# Reading a minibinder interface on a winged helix-turn-helix regulator

A tryptophan on a loop, offering a broad aromatic face among charged neighbours, is the most distinctive residue of this site. The target is a winged helix-turn-helix transcriptional regulator from Paenibacillus, possibly a single domain of it, and the binder is a 72-residue miniprotein.

Target sequence: MAPPIPPQAGEPGPAAEPAQPAFERAGAGAGAYRRPLRAGDIASGPFLLSAMERRLWKDNVEIVLTPTEWTLVKLLMEREGEGLSRDDILNAVWGRHYVGDLKIVDVNIRRIRQKIEIKPSDPKHIETLWGYGYRWNRSGDQ

Starting binder: DEVEELLDDLYDYLKSKGVDPFLEWDELNDDEIELTVFMRRKKTGKERIVKGKFKKKDLKKLIEEIKKLVEQ

Co-folded model of the target and the binder:
């Protein structure tokens, strides 16, 4: 069950049908998002991650991610508040048969922070758990 | 670019010495970086952190000092 790694253009799951009005009223308590929420989307504070489009917005401005970066952000956001070890992240994003160095995780986290943090040297969204791995901070804790 | 290469080399060196490293850095301006080097010896579990603001021109010297710490 390893997640596919390659910079694959998305694997939108089953296509979300526009016939459902989910994006107009369903759970849209955070009226700050200009885009309607769809099945599989993850909303966290200023961030909206679209599973169908494989895109990310911060404060309604798109953050352009590589496929690998998107997969990593999705993993962290869907596990918001949960510390994930570098090994867990490597296995989930690159697959359990990938035996490369954990450094690839750190490199991608740095690249993502450059794109989403106001100050990458004092990150507020992706926290480092020294000696272990990383965590996506809950929006209420910011 | 040179900062990335130097720190990548440091990472590999630390791994070769049985250290489990975490490195984070970011540019503060054209001349300075903020750098954290977390190091845990695999055999003993002892941890050491080097953290601070450093001039890019001094990075090679800092790296040599870190290497000496690990060799002790």
């Amino acid at each position: 069950m390893a997640p596919p790694i390659p910079p694959q253009a998305g694997e939108p799951g089953p296509a979300a049908e526009p016939a459902q009005p989910a994006f107009e009223r369903a759970g849209a308590g955070a009226g700050a998002y200009r885009r309607p929420l769809r099945a599989g989307d993850i909303a966290s504070g200023p961030f909206l991650l679209s599973a169908m489009e494989r895109r990310l917005w911060k404060d309604n401005v798109e953050i352009v991610l590589t496929p690998t970066e998107w997969t990593l952000v999705k993993l962290l956001m869907e596990r918001e508040g949960e510390g994930l070890s570098r090994d867990d992240i490597l296995n989930a994003v690159w697959g359990r048969h990938y035996v490369g160095d954990l450094k690839i995780v750190d490199v991608n986290i740095r690249r993502i922070r450059q794109k989403i943090e106001i100050k990458p040297s004092d990150p507020k969204h992706i926290e480092t758990l020294w000696g272990y791995g990383y965590r996506w901070n809950r929006s209420g804790d910011q | 670019d040179e900062v990335e290469e130097l720190l990548d080399d440091l990472y590999d060196y630390l791994k070769s010495k049985g250290v489990d490293p975490f490195l984070e850095w970011d540019e503060l301006n054209d001349d300075e970086i903020e750098l954290t080097v977390f190091m845990r010896r695999k055999k003993t579990g002892k941890e050491r952190i080097v953290k601070g603001k450093f001039k890019k021109k001094d990075l090679k010297k800092l790296i040599e000092e870190i290497k000496k710490l690990v060799e002790q």

Structures and outcomes alike are computed rather than measured, with binding predicted from how a model rates each interface. Every step mutates the parent, meaning the best binder so far.

## 1. R40→S

Problem: Binder R40, on the second strand, lies against target G131 and hydrogen-bonds to its backbone. What does R40→S do?

Solution: The rank is about the same, and the parent stays. Serine makes no lasting contact with the target, so the arginine's hydrogen bond appears dispensable in this design.

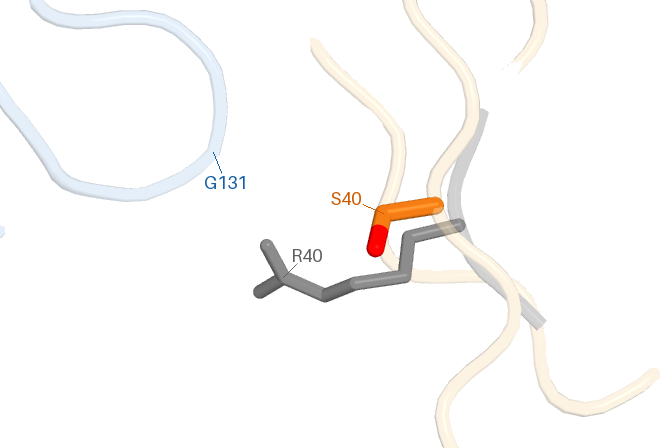
R40→S beside target G131, with the old side chain in gray, the new one in orange and the target in blue. Throughout, dashed lines are the polar contacts of just the one model drawn; only those that persist from model to model count as bonds in the text.

## 2. D8→E

Problem: On the binder's first helix, D8 forms a salt bridge with target K103. How does the longer acid of D8→E fare?

Solution: The modelled interface is essentially as good as before, and D8 is retained. Glutamate keeps the charge but does not hold the bridge, which suggests that this pairing contributes little.

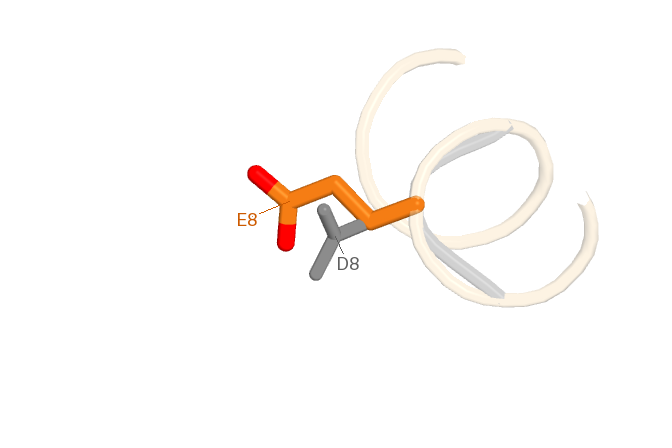
D8→E, with the old binder laid onto the new pose and no target residue near enough to draw.

## 3. F38→T

Problem: Binder F38, on the second strand, rests against target W130 and G131. What follows from F38→T?

Solution: The variant ranks far lower and is dropped. The model cannot place it on the target with confidence. Threonine generally suits a strand, but it is probably too small and polar to replace a phenyl ring against the tryptophan.

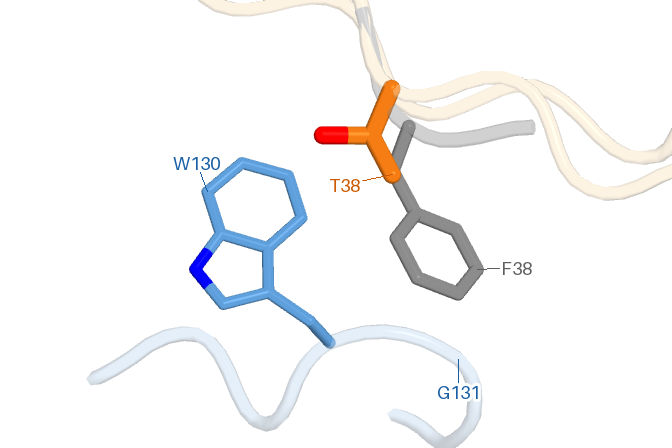
F38→T with target W130 and G131.

## 4. F38→L

Problem: F38→L puts a branched hydrocarbon where the binder's ring meets target W130 and G131. How does it compare with the parent?

Solution: The calculation disfavors it, so F38 stays. No reliable pose emerges to explain the loss, though the result hints that hydrophobicity alone is insufficient here.

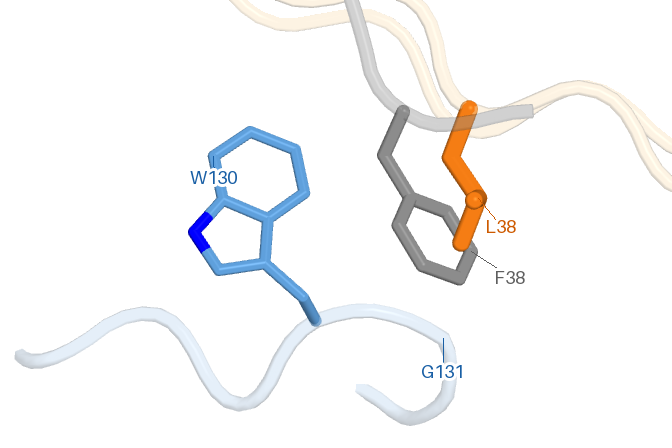
F38→L with target W130 and G131.

## 5. F22→M

Problem: From the binder's first strand, F22 touches target R86, D106, T128 and the stretch from W130 to Y134. What is the effect of F22→M?

Solution: The modelled interface improves greatly, and this variant becomes the parent. Methionine settles against a narrower patch, formed by target R86, W130, G131 and Y134. Its flexible chain may fit there more comfortably than a rigid ring, since touching more residues need not mean fitting them well.

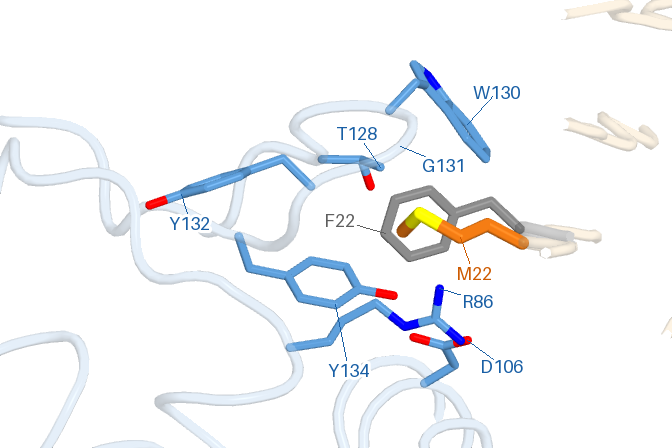
F22→M among target R86, D106, T128, W130, G131, Y132 and Y134.

## 6. M22→R

Problem: Binder M22 sits against target R86, W130, G131 and Y134. What happens when M22→R adds a positive charge?

Solution: The modelled interaction gets much weaker, and M22 is kept. Arginine forms a salt bridge with target D106 but also approaches the positive R86, which loses its hydrogen bond to the backbone of binder P21. Repulsion and the cost of partly burying a charge probably outweigh the new bridge.

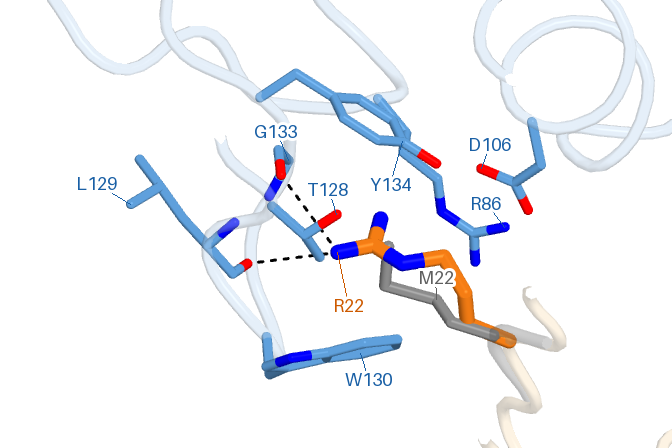
M22→R with nearby target residues, including R86, D106, W130 and Y134.

## 7. W25→G/L28→S

Problem: On the binder's first strand, W25 leans on target R110 and hydrogen-bonds to it through its own backbone, while L28 grazes target S121. How does W25→G/L28→S rank?

Solution: It ranks lower, and neither mutation is kept. G25 only brushes target R110 and S28 has no stable partner, although new polar contacts appear elsewhere. Lost tryptophan packing or a floppier strand could be responsible, but the two mutations are not tested apart.

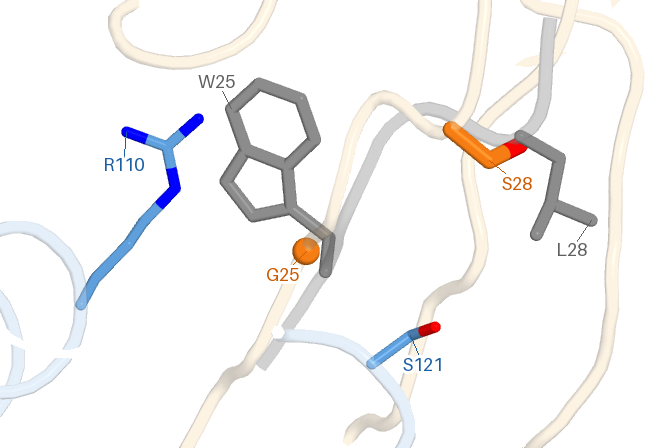
W25→G/L28→S with target R110 and S121.

## 8. D26→Y

Problem: In the parent's first strand, D26 hydrogen-bonds to target Q114 and touches P120 and S121. What does D26→Y bring?

Solution: The calculation favors it, and Y26 joins the parent. Tyrosine lies against target R110, Q114, P120 and S121 and hydrogen-bonds to R113. A broad ring with a polar tip seems to suit this mixed surface, enough to offset the salt bridges lost from binder D8 and D20.

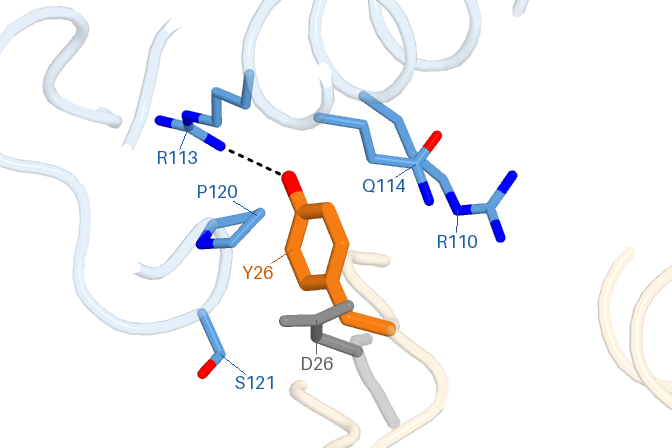
D26→Y with target R110, R113, Q114, P120 and S121.

## 9. E24→L

Problem: Binder E24, on the first strand, forms a salt bridge with target R113, hydrogen-bonds to T128 and lies along T128 and W130. What comes of E24→L?

Solution: The modelled interface deteriorates sharply, so E24 remains. The variant has no dependable pose. Leucine can supply neither the charge nor the hydrogen bond, which is the likely cause.

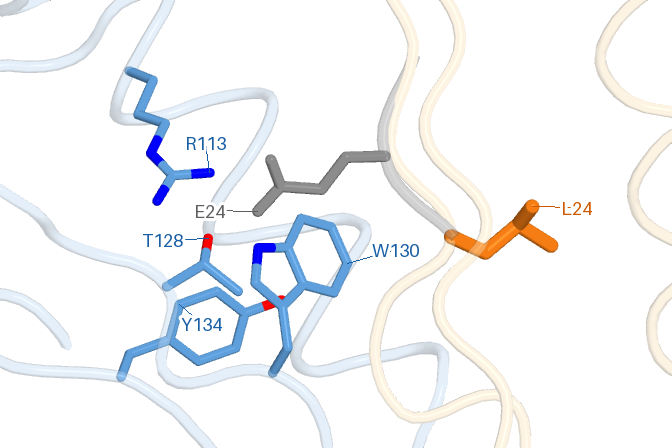
E24→L laid onto the parent's pose, with target R113, T128, W130 and Y134.

## 10. P21→Q/Y26→L

Problem: The backbone of binder P21, on the first strand, hydrogen-bonds to target R86, while binder Y26 contacts target R110, R113, Q114, P120 and S121. How does P21→Q/Y26→L fare?

Solution: The pair ranks far below the parent and is discarded. Q21 preserves the backbone bond, whereas L26 reaches only target P120 and S121. The shrunken contact at position 26 is a plausible cause, though losing proline's rigidity may also matter.

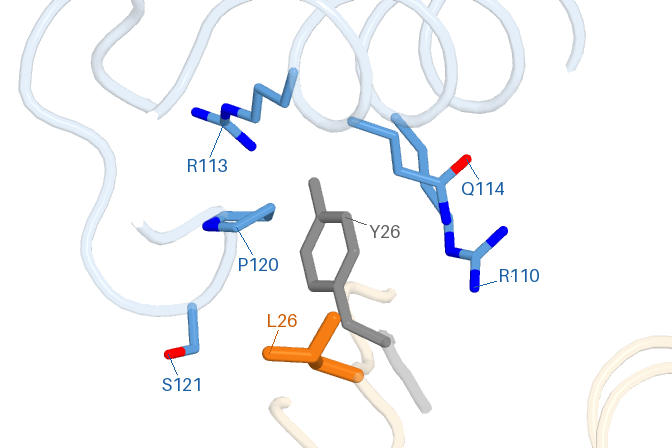
Y26→L with target R110, R113, Q114, P120 and S121.

## 11. E24→M

Problem: Binder E24 pairs with target R113 and contacts T128 and W130. What does the unbranched, flexible side chain of E24→M do?

Solution: It is strongly disfavored by the calculation, and the parent stands. Its placement is too uncertain for contacts to be read. Methionine roughly matches glutamate's reach, so the missing carboxylate is probably what counts.

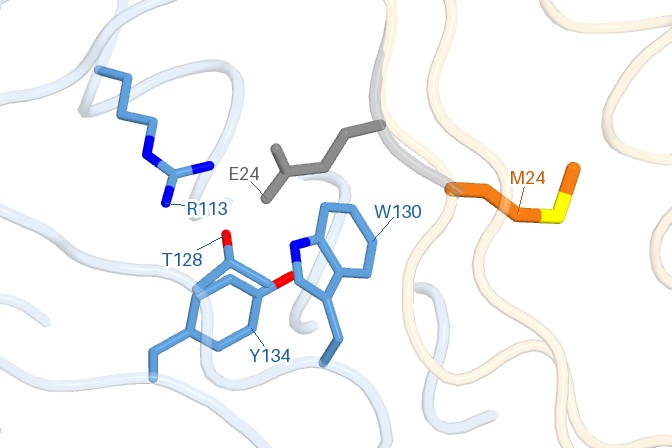
E24→M laid onto the parent's pose, with target R113, T128, W130 and Y134.

## 12. L23→M/E34→A

Problem: Binder L23, on the first strand, grazes target D106, and binder E34, on the second, touches and hydrogen-bonds to target S121. What results from L23→M/E34→A?

Solution: The modelled interaction gets stronger, and both mutations are carried forward. M23 only skims target D106 and W130, and A34 hardly reaches S121. Elsewhere, binder I49 on the third strand meets target W130, binder M22 meets G133, and binder D8 regains its bridge to K103. A subtle resettling of the binder may explain the gain, which cannot be assigned to either mutation alone.

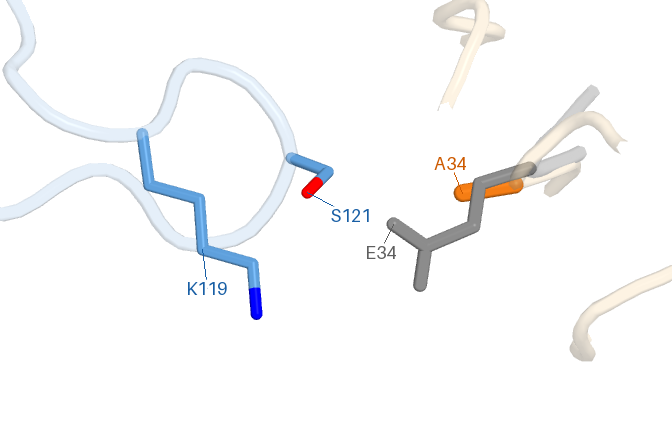
E34→A with target K119 and S121.

## 13. E24→F

Problem: Binder E24 lies beside target W130 while bonding to R113 and T128. How does an aromatic ring fare here, in E24→F?

Solution: This variant ranks much lower and is set aside. The model finds no convincing arrangement for it. As with leucine and methionine, a nonpolar group apparently cannot stand in for the acid's polar bonds.

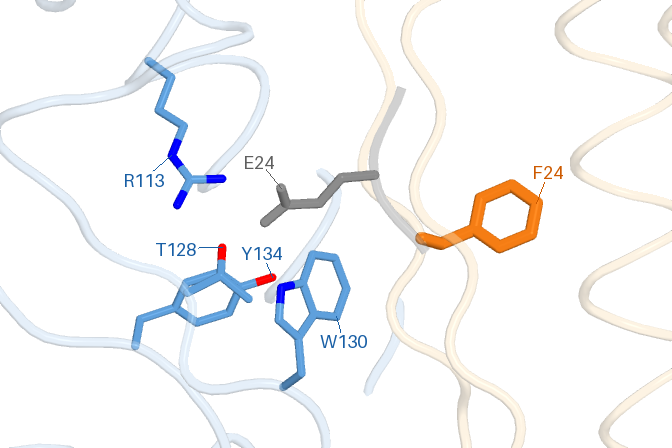
E24→F laid onto the parent's pose, with target R113, T128, W130 and Y134.

## 14. K15→Y

Problem: K15, on the binder's first helix, forms a salt bridge with target D101. What does K15→Y change?

Solution: The modelled interface deteriorates, and K15 is retained. Tyrosine finds no lasting partner, binder Y11 loses its hold on target D101, and binder D12 ends up near that same acid. The lysine probably helps balance the negative charges that meet here.

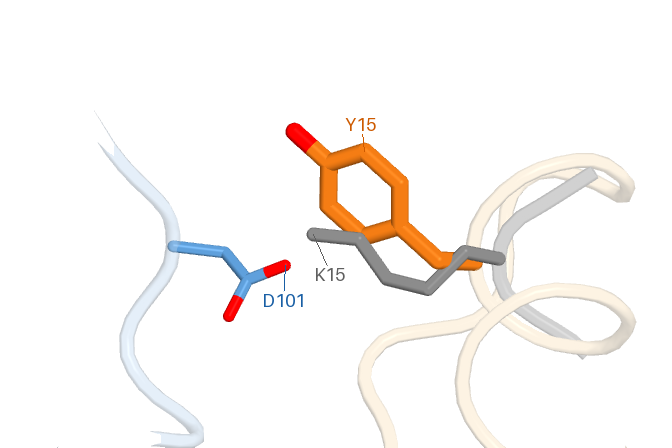
K15→Y with target D101.

## 15. M22→D

Problem: Binder M22 now contacts target R86, W130, G133 and Y134. What happens when M22→D adds a negative charge?

Solution: The calculation heavily disfavors the mutation, leaving M22 in place. Aspartate bridges to target R86 and hydrogen-bonds to the G131 backbone, but sits close to the acidic D106. Binder P21, R40 and I49 also lose contacts. This mirrors step 6: between target R86 and D106, either charge seems to meet repulsion along with attraction.

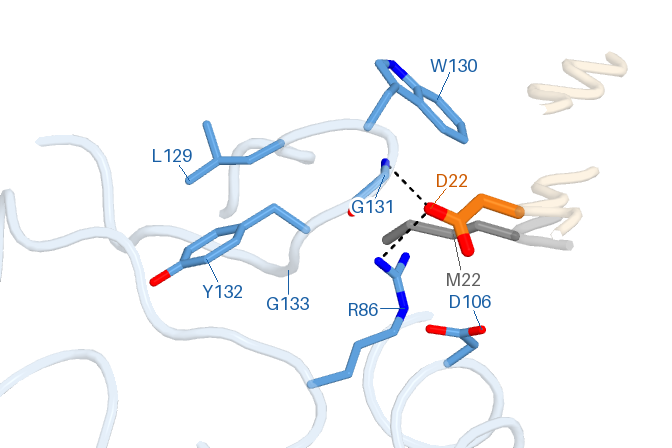
M22→D with nearby target residues, including R86, D106, W130 and G131.

## 16. E24→P/A34→G

Problem: Binder E24 engages target R113, T128 and W130, while binder A34 lightly brushes target S121. Where does E24→P/A34→G rank?

Solution: It falls far below the parent, and neither mutation is adopted. P24 touches only target W130, and G34 makes no persistent contact. Losing the acid fits the earlier results at position 24, but proline and glycine can also both unsettle strands.

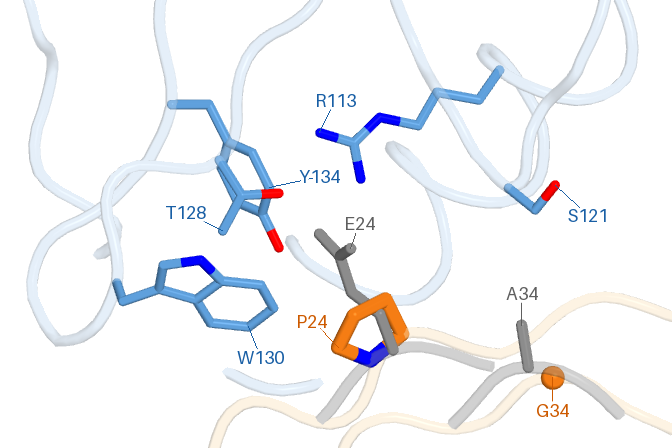
E24→P/A34→G with target R113, S121, T128, W130 and Y134.

## 17. Y26→H

Problem: Binder Y26 covers target R110, Q114, P120 and S121 and hydrogen-bonds to R113. What does a different ring do, in Y26→H?

Solution: The modelled interaction weakens, so tyrosine stays. Histidine touches much of the same patch but misses target Q114, and it hydrogen-bonds to the P120 backbone instead of R113. Binder I49 also slips off target W130. The smaller ring probably lacks tyrosine's reach.

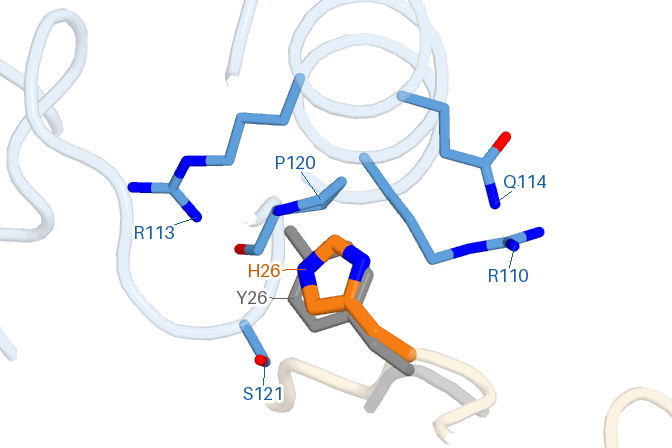
Y26→H with target R110, R113, Q114, P120 and S121.

## 18. F38→L

Problem: Binder F38 still rests on target W130 and G131, but the parent has changed since step 4. How does F38→L fare in this setting?

Solution: The modelled interface deteriorates severely, and F38 is kept. Leucine reaches target W130 but not G131, while binder R40 and I49 lose their packing against the same loop. Together with steps 3 and 4, this suggests that a large, flat ring both covers the loop and supports its neighbours.

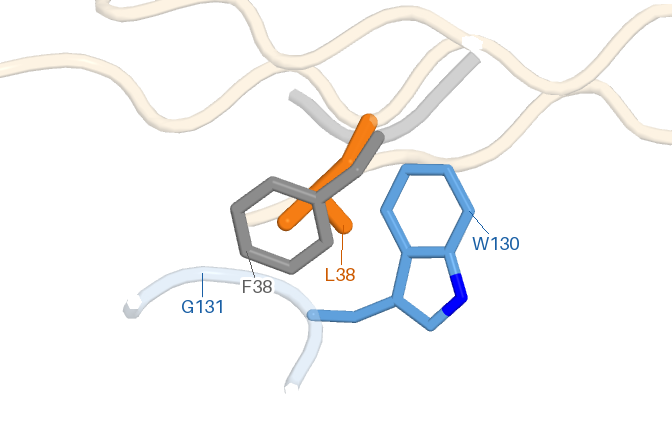
F38→L beside target W130 and G131.

## 19. D8→A/E24→D

Problem: Binder D8 pairs with target K103, and binder E24 bonds to target R113 and T128 alongside W130. What is the outcome of D8→A/E24→D?

Solution: The variant ranks far lower, and the parent is unchanged. A8 loses its partner, while D24 keeps the bridge to target R113 but no longer reaches T128 or W130. Losing the K103 bridge made little difference in step 2, so the shorter acid is the likelier cause, though it is not tested alone.

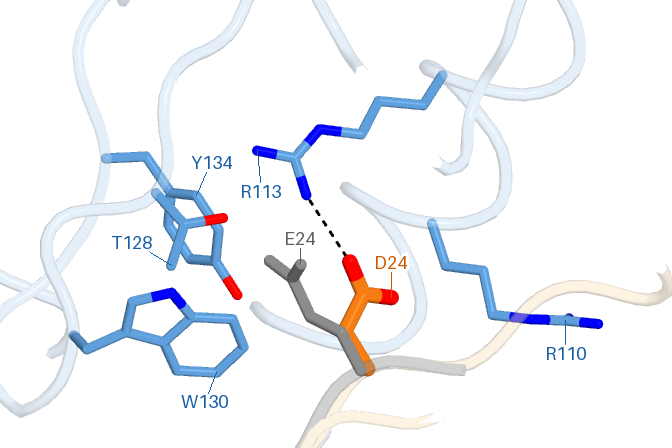
E24→D with target R110, R113, T128, W130 and Y134.

## What this target wants from a binder

The best design overall is the parent established in step 12. It carries F22→M/L23→M/D26→Y/E34→A, ranks far higher than the start and has a confidently predicted interface.

Final binder: DEVEELLDDLYDYLKSKGVDPMMEWYELNDDEIALTVFMRRKKTGKERIVKGKFKKKDLKKLIEEIKKLVEQ

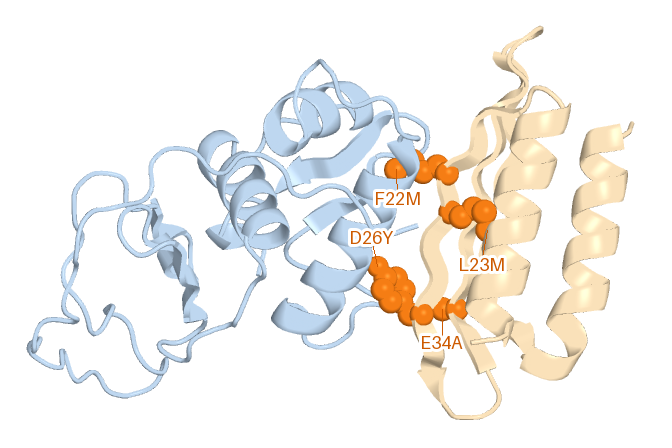
The whole final complex, with the target in pale blue, the binder in pale orange and the side chains that differ from the start as orange spheres.

The predictions favor a binder whose strands surround target W130, with positions 22, 24, 26 and 38 carrying the interface. Position 22 does best with flexible, neutral methionine between target R86 and D106. Position 24 favors glutamate, apparently for both the charge to pair with target R113 and the length to reach T128 and W130. Tyrosine is preferred at 26, where it spans the patch from target R110 to S121 and bonds to R113, and phenylalanine at 38, where it covers target W130 and G131.

Around this core, the calculation favors keeping binder K15 opposite target D101. It also favors binder M23 with A34, and perhaps W25, though the evidence for these comes only from paired mutations. Binder positions 8 and 40 tolerate the single mutations tried on the starting design.

The predictions argue against a charge of either sign at binder position 22, a nonpolar residue or probably even a shorter acid at 24, and smaller side chains at 26 or 38. A new salt bridge is no guarantee of a better modelled interface, especially when a like charge sits beside its partner.